User: A tryptophan sits in the middle of a mostly helical site on this Suppressor of forked domain-containing protein from Eumetazoa. I have an 86-residue minibinder against it.

Target: MAAMPPEQVGYVPDKLKKAEKRIRTQSYDTEAWSVLIRDSQMKPIENARPVYEQLVEQFPTSGKYWRIYIEQEVI

Starting binder: QSLLDRFLAKLPLSSLSPRFKRLLQAAFSSFSATDPSPERRVDFKEDLADAVVKVLERSGGGSKASTKKIRRAVRRPIREFLRELQ

Computed backbone of the complex, before any changes:
């Protein structure tokens, strides 16, 4: 009965879902963004890049967020 | 724009990847478009300089000796970068 994969694509922990909902409601919610950033830093850059692009689009004046993005992209 | 390019040209490893340079240029351009205050300009440039130093340190293998060497070499370029206003 190996027709059903043991790993489900798209499963996201409740903490990530709550943070994403908070950002859709309050786009400047930095606590919610910190959850997404922490998660993204555990992923390959290819999978995390969309989050970093949204981050710097929302906070274009944050040198800290640009630094995080740049550091992850070049490794 | 030309300020960032002058800074990058003074770094000890001029072979920084084109991808890294493009991201730095995008960051600087995006930030400048918001017409930031002088204080925010300095803070932003400090964060960019920190990113550059970390990338250089990583390319040097991460040893304490290479890190010390890199930080000594970039000290003056960073000071000049932070001092110049746009």
């Amino acid at each position: 009965m190996a027709a059903m994969p043991p790993e489900q694509v798209g499963y996201v922990p409740d903490k990530l879902k709550k943070a994403e909902k908070r950002i859709r409601t309050q786009s400047y919610d930095t606590e919610a963004w910190s959850v997404l950033i922490r998660d993204s830093q555990m992923k390959p850059i290819e999978n995390a890049r969309p989050v970093y692009e949204q981050l710097v689009e929302q906070f274009p004046t944050s040198g800290k967020y640009w630094r995080i993005y740049i550091e992850q992209e070049v490794i | 724009q030309s300020l960032l390019d002058r800074f990058l040209a003074k770094l000890p490893l001029s072979s920084l990847s084109p991808r890294f340079k493009r991201l730095l240029q995008a960051a600087f351009s995006s930030f400048s478009a918001t017409d930031p205050s002088p204080e925010r300009r300095v803070d932003f440039k400090e964060d960019l300089a920190d990113a550059v130093v970390k990338v250089l340190e990583r390319s040097g293998g991460g040893s304490k000796a290479s890190t010390k060497k890199i930080r000594r070499a970039v000290r003056r370029p960073i000071r000049e970068f932070l001092r110049e206003l746009q």

How do they meet?

Model: Every structure and binding outcome here is a computational prediction, not a measurement. That tryptophan, the target's W66, touches binder A27 and F44. Binder helix 2 also covers the target's Y69, I70 and V74, while helix 3 reaches from its T61 loop to R67 and E71. Each mutant is compared with the template, the best design so far. Mutations always refer to the binder.

User: What happens with L24W and V55Y?

Model: Predicted affinity falls sharply. In the template, L24 on helix 2 grazes the target's I70, and V55 on helix 3 rests against its V74. The mutant has no reliable docked arrangement. Large aromatic rings may crowd these spots, but the two effects can't be separated.

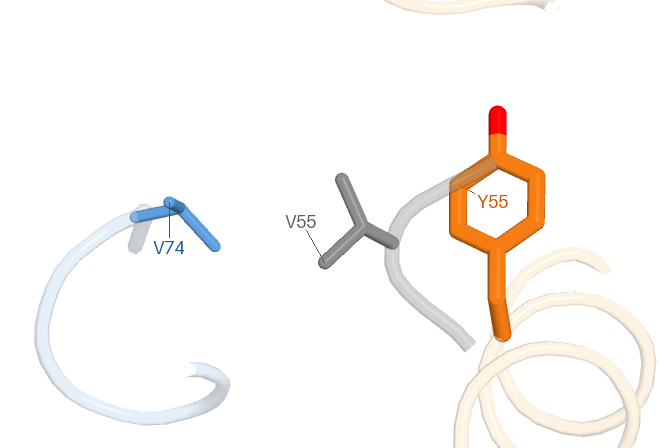
V55Y near target V74, with the mutant overlaid on the template's pose, the old side chain gray, the new one orange and the target blue. Throughout, dashed lines are the polar contacts of just the one model drawn; the text follows the consensus of the predictions, so the two can differ.

User: And F20Y, A27K, F31H and R40M together?

Model: This set is computed to be very unfavorable, and its placement is uncertain. Binder F20 originally covers target I70 and V74, A27 meets W66, F31 touches T61, and R40 hydrogen-bonds to T61. The mutations bring polar groups into nonpolar contacts and remove a hydrogen-bond donor. Any of them could be responsible.

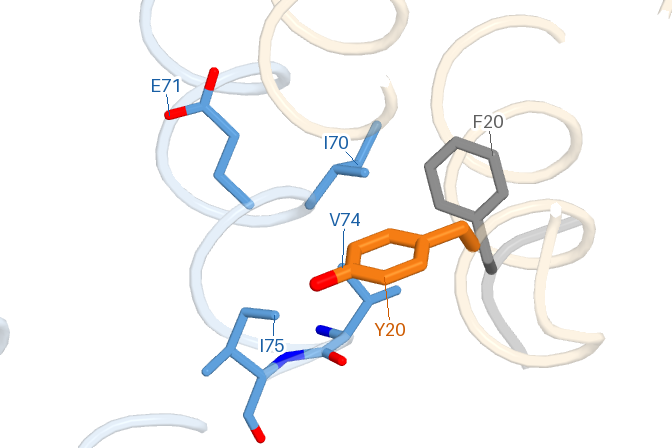
F20Y, overlaid on the template's pose, with target I70, E71, V74 and I75.

User: What about L23Y with A51L?

Model: The modelled interaction gets much weaker. Binder L23 lies against the target's Y69, I70 and E73, and A51 against R67. Both replacements are larger and might hold the helices apart, though the mutant docks too uncertainly to show that. The starting design remains the template.

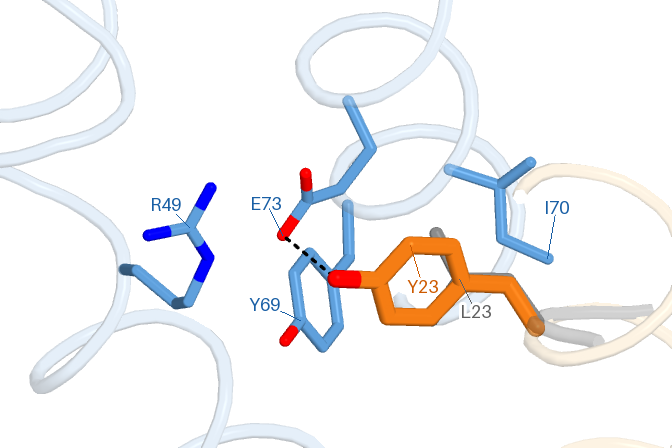
L23Y with target R49, Y69, I70 and E73.

User: How does L48M fare?

Model: It is predicted to improve binding. Leucine at this helix 3 position only brushes the target's I70, whereas methionine settles against it. Binder A26 also gains contact with W66. Methionine's unbranched, flexible chain probably reaches a nonpolar surface that leucine fits less well. This mutant becomes the template.

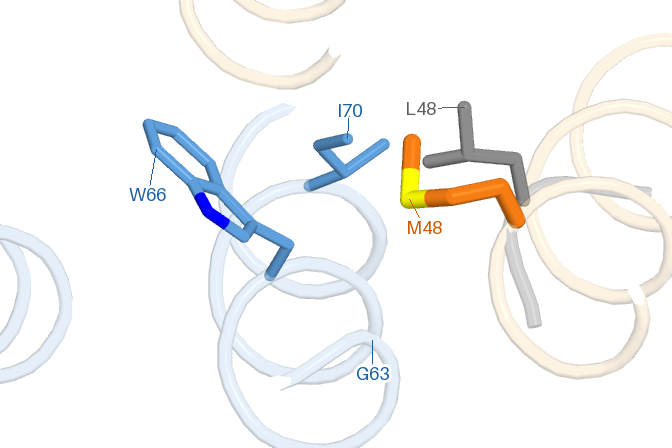
L48M with target G63, W66 and I70.

User: What does D47N do?

Model: Predicted affinity rises, so N47 is carried forward. The aspartate on helix 3 has a salt bridge to target R67 and a hydrogen bond to the K64 backbone. Asparagine gives up both but still lies against G63, K64 and R67. Meanwhile binder D43 gains a hydrogen bond to the G63 backbone, and D50 meets R67. A neutral residue between these two aspartates may ease repulsion and let them engage the target.

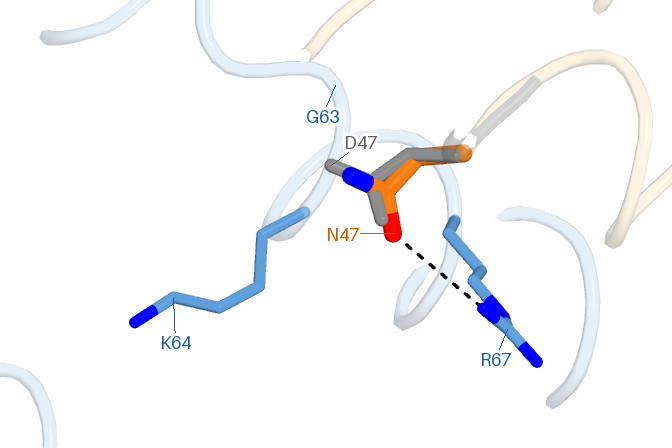
D47N with target G63, K64 and R67.

User: Suppose I combine L23I, A26R, R40Q and M48L.

Model: That is predicted to diminish binding, and the template stays. On the binder, I23 trades the target's I70 for W66, R26 leaves W66 for a salt bridge with E53, and Q40 hydrogen-bonds to T61. L48 touches G63 instead of W66 and I70, although A51 picks up I70. Losing the methionine plausibly contributes, given its earlier benefit, but this mutant doesn't isolate it.

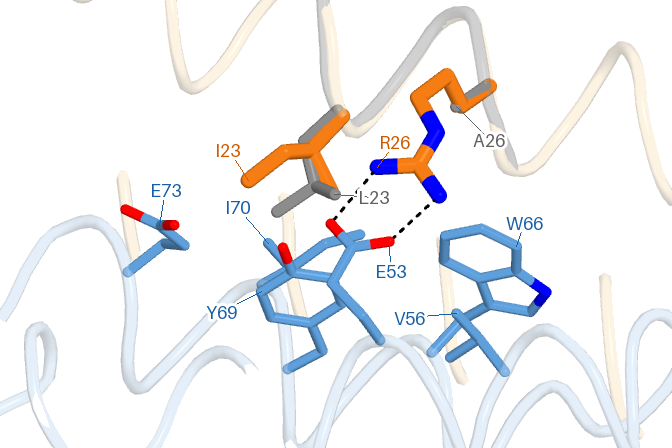
L23I and A26R with target E53, V56, W66, Y69, I70 and E73.

User: And L24F alone?

Model: It is computed to be strongly unfavorable. Phenylalanine, like leucine, only skims the target's I70. Elsewhere, binder R40 loses T61, F44 loses G63, and D50 loses its salt bridge to R67. All three are on helix 3, suggesting that the ring disturbs how the binder's helices sit together. That would also fit the earlier mutant containing W24.

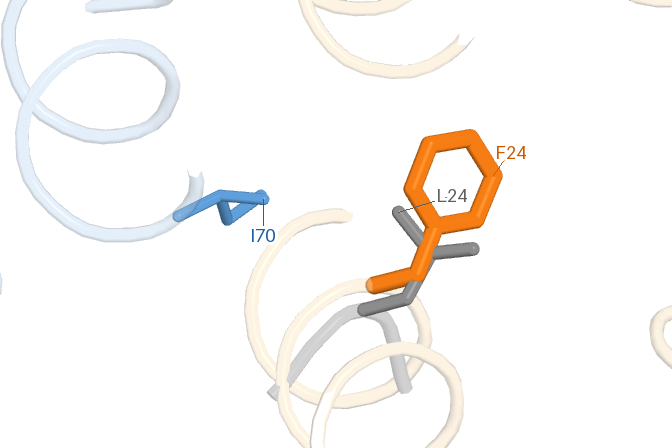
L24F with target I70.

User: What comes of S30A, T34S, R40Q and R71H?

Model: The modelled interaction gets stronger, and all four enter the template. Binder Q40 adds a hydrogen bond to the target's T61, which the arginine merely touches at this stage, and D43 gains one to the K64 backbone. A30 stays marginal to P60 and W66, loop residue S34 eases away from T61, and position 71 on helix 4 has no lasting target contact. Glutamine's amide suits a threonine partner, but Q40 also appears in the earlier unfavorable set, so it can't take sole credit.

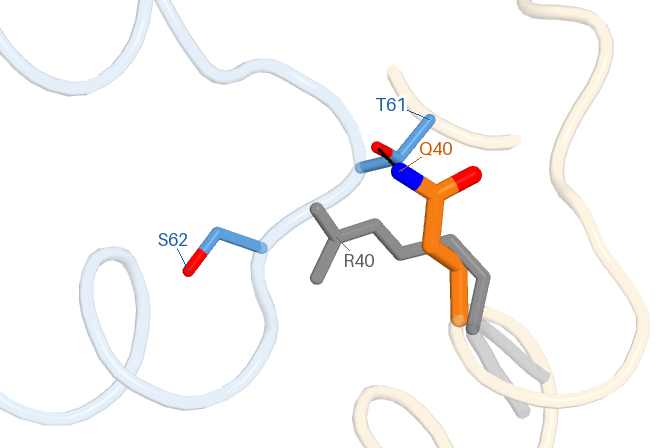
R40Q with target T61 and S62.

User: Does L3P matter?

Model: Predicted affinity is essentially unchanged, and the template keeps L3. Neither side chain maintains contact with the target. Proline often disrupts helices, but may be tolerated this near the start of helix 1.

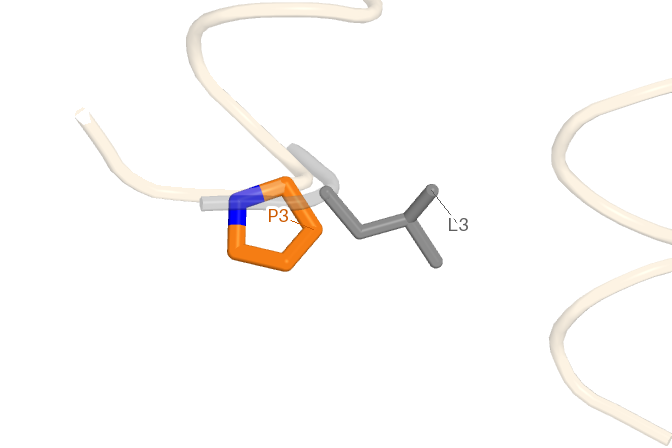
L3P, with no target residue close enough to draw.

User: What about A27R?

Model: It is predicted to impair binding severely. Alanine's methyl group on helix 2 sits against the target's W66, and with arginine there is no dependable binding pose. Arginine can stack on tryptophan when it has room, but this spot seems too tight for a long, charged chain. The earlier mutant containing K27 is consistent with that.

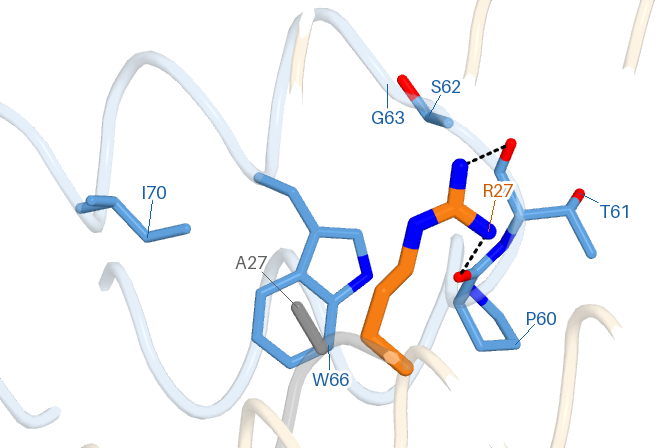
A27R with target P60, T61, S62, G63, W66 and I70.

User: And S2T?

Model: The modelled interaction stays about the same. This helix 1 position makes no persistent target contact as either serine or threonine, so the added methyl has little to act on. The template retains S2.

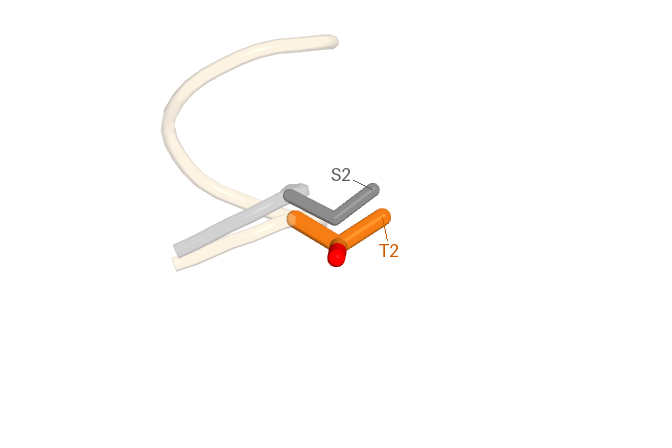
S2T, with no target residue within drawing range.

User: How does M48W do?

Model: Predicted affinity drops steeply. The new tryptophan touches the target's W66 instead of I70. Binder F44 loses both G63 and W66, D43 loses its hydrogen bond to the K64 backbone, and K54 ends up near the similarly charged R67. The rigid ring seems to displace its neighbors, where methionine can bend to fit among them.

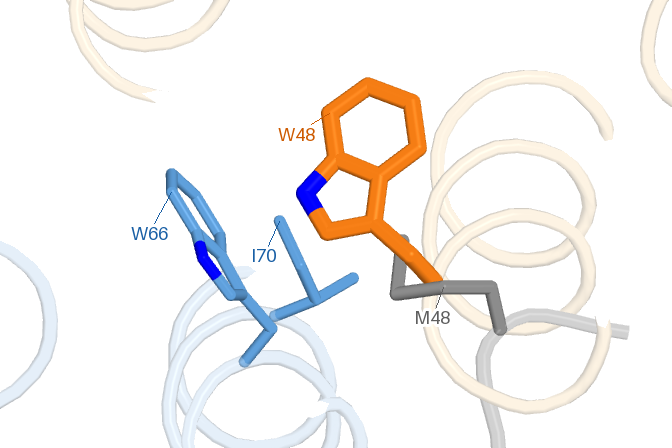
M48W with target W66 and I70.

User: What if I make N47D in this template?

Model: The reversal is computed to be unfavorable, so N47 stays. Aspartate recovers its salt bridge to target R67 and its hydrogen bond to the K64 backbone. However, binder D43 loses its hydrogen bonds to the G63 and K64 backbone, and P36 loses T61. The two aspartates may compete for the same stretch of backbone. In both backgrounds, the predictions prefer the neutral amide despite the salt bridge that aspartate offers.

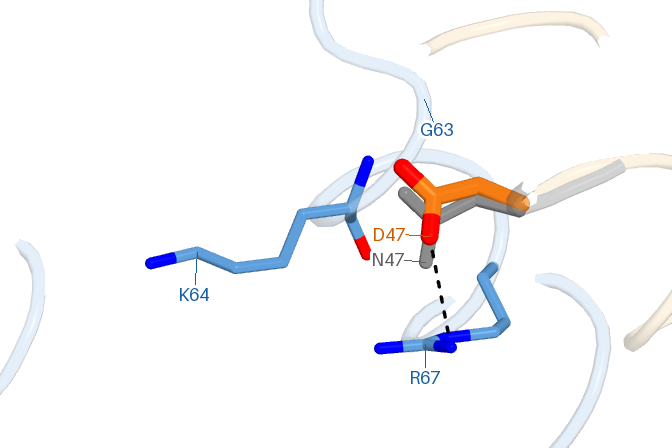
N47D with target G63, K64 and R67.

User: What is the effect of L24I?

Model: Predicted binding hardly changes, and L24 is kept. Isoleucine loses the faint contact with target I70, and binder R19 comes away from E73. Set beside phenylalanine, this suggests that position 24 tolerates a change of shape at leucine's size more readily than extra bulk.

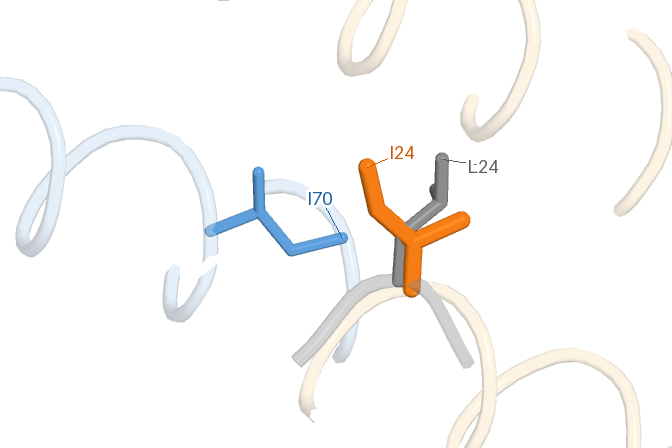
L24I with target I70.

User: And L23V with P36H?

Model: The pair is predicted to boost binding and joins the template. Binder V23 keeps the target's Y69, I70 and E73 and adds W66, while H36 in the loop touches T61 as proline does. Binder L24 now sits against I70 and M48 against W66, although A51 loses R67 and K54 has less contact with E71. The smaller valine may let helix 2 nestle closer. That fits the mutants containing Y23 and I23, but none isolates this position, and histidine may contribute.

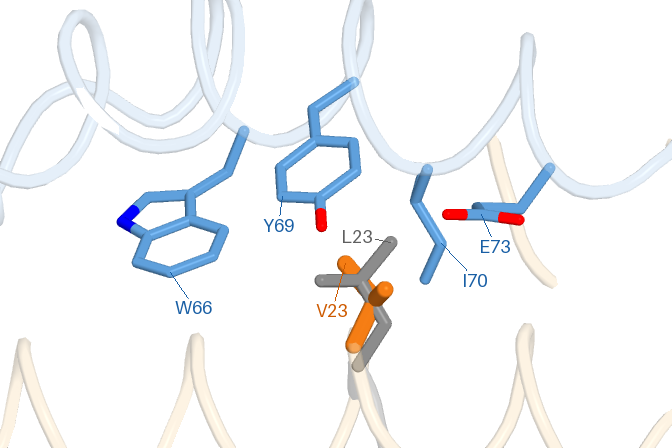
L23V with target W66, Y69, I70 and E73.

User: What about A27L and N47S?

Model: Together they are predicted to diminish binding greatly. Binder L27 reaches the target's I70 as well as W66, but V23 loses both and R19 loses E73. S47 retains only G63, giving up K64 and R67. Binder M48 now meets G63 and R67, and K54 approaches R67's positive charge. Leucine may wedge helix 2 away while serine is too short to replace asparagine, though their shares are unknown.

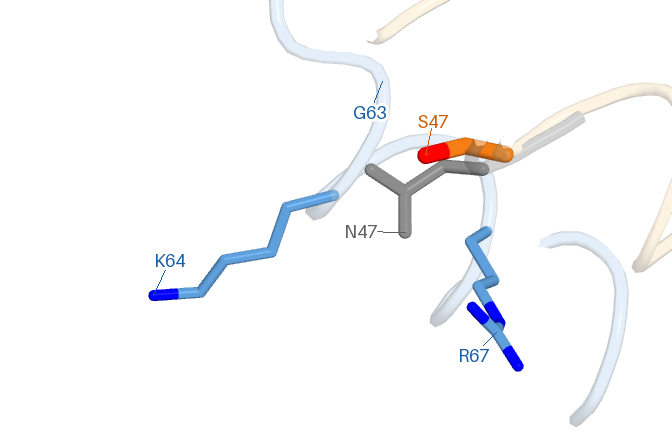
N47S with target G63, K64 and R67.

User: How does S34P turn out?

Model: The modelled interaction becomes far weaker. Serine in this binder loop lightly touches the target's P60 and T61, and proline has no consistent contact. So small a loss doesn't explain the result. Proline's restricted backbone may reshape the loop between the two binding helices.

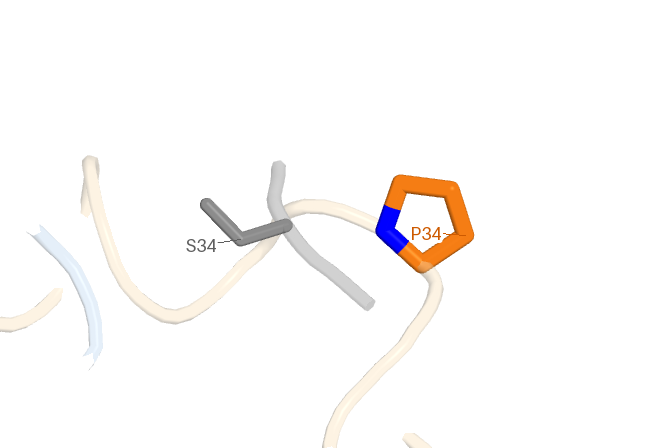
S34P, with the template overlaid on the mutant's pose and no target residue near enough to draw.

User: And F31N with S34F?

Model: The combination is computed to be highly unfavorable, so neither is kept. Binder F34 lies against target P60 and T61, while A30 gains W66 and A51 gains R67. But N31 lacks the contact that F31 makes with T61, and L24 loses I70. A ring in the loop may not substitute for one on helix 2, or may itself distort the loop.

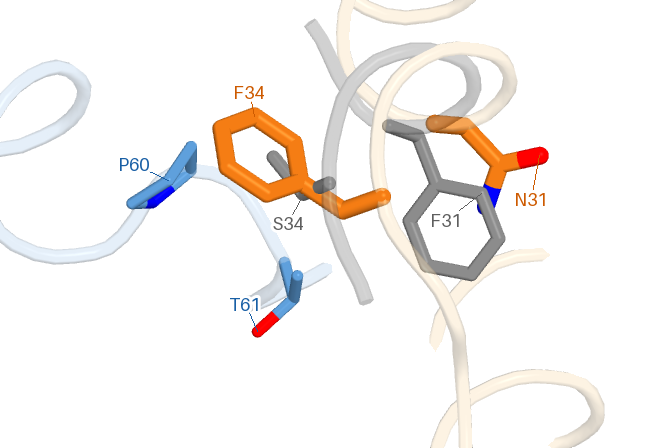
S34F and F31N with target P60 and T61.

User: Which design comes out best overall?

Model: It is the template carrying L23V, S30A, T34S, P36H, R40Q, D47N, M48 from L48M, and R71H. Its predicted binding is far stronger than the starting design's, and its interface is modelled with confidence.

Final binder: QSLLDRFLAKLPLSSLSPRFKRVLQAAFSAFSASDHSPEQRVDFKENMADAVVKVLERSGGGSKASTKKIHRAVRRPIREFLRELQ

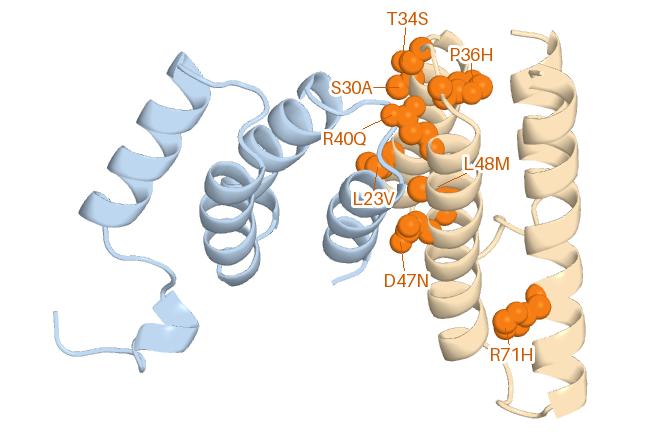
The final complex, with the target pale blue, the binder pale orange and side chains that differ from the start as orange spheres.

User: So what does this target want from a binder?

Model: The predictions favor a close nonpolar fit over the target's W66, Y69, I70 and V74. On the binder, that means small residues at 23, 26 and 27, a leucine-sized chain at 24 and flexible methionine at 48. F20, F44 and V55 complete the patch, though none is tested alone.

Around it, the favored design places binder F31, H36 and a hydrogen-bonding Q40 against target T61. Neutral N47 accompanies binder D43's hydrogen bonds to the G63 and K64 backbone, and binder D50 and K54 pair with target R67 and E71.

The predictions argue most clearly against aromatic bulk at binder positions 24 and 48, arginine at 27, proline at 34 and aspartate at 47. They also caution against enlarging 23, 51 or 55, replacing F31, or putting other large residues at 27, although that evidence comes only from combined mutations.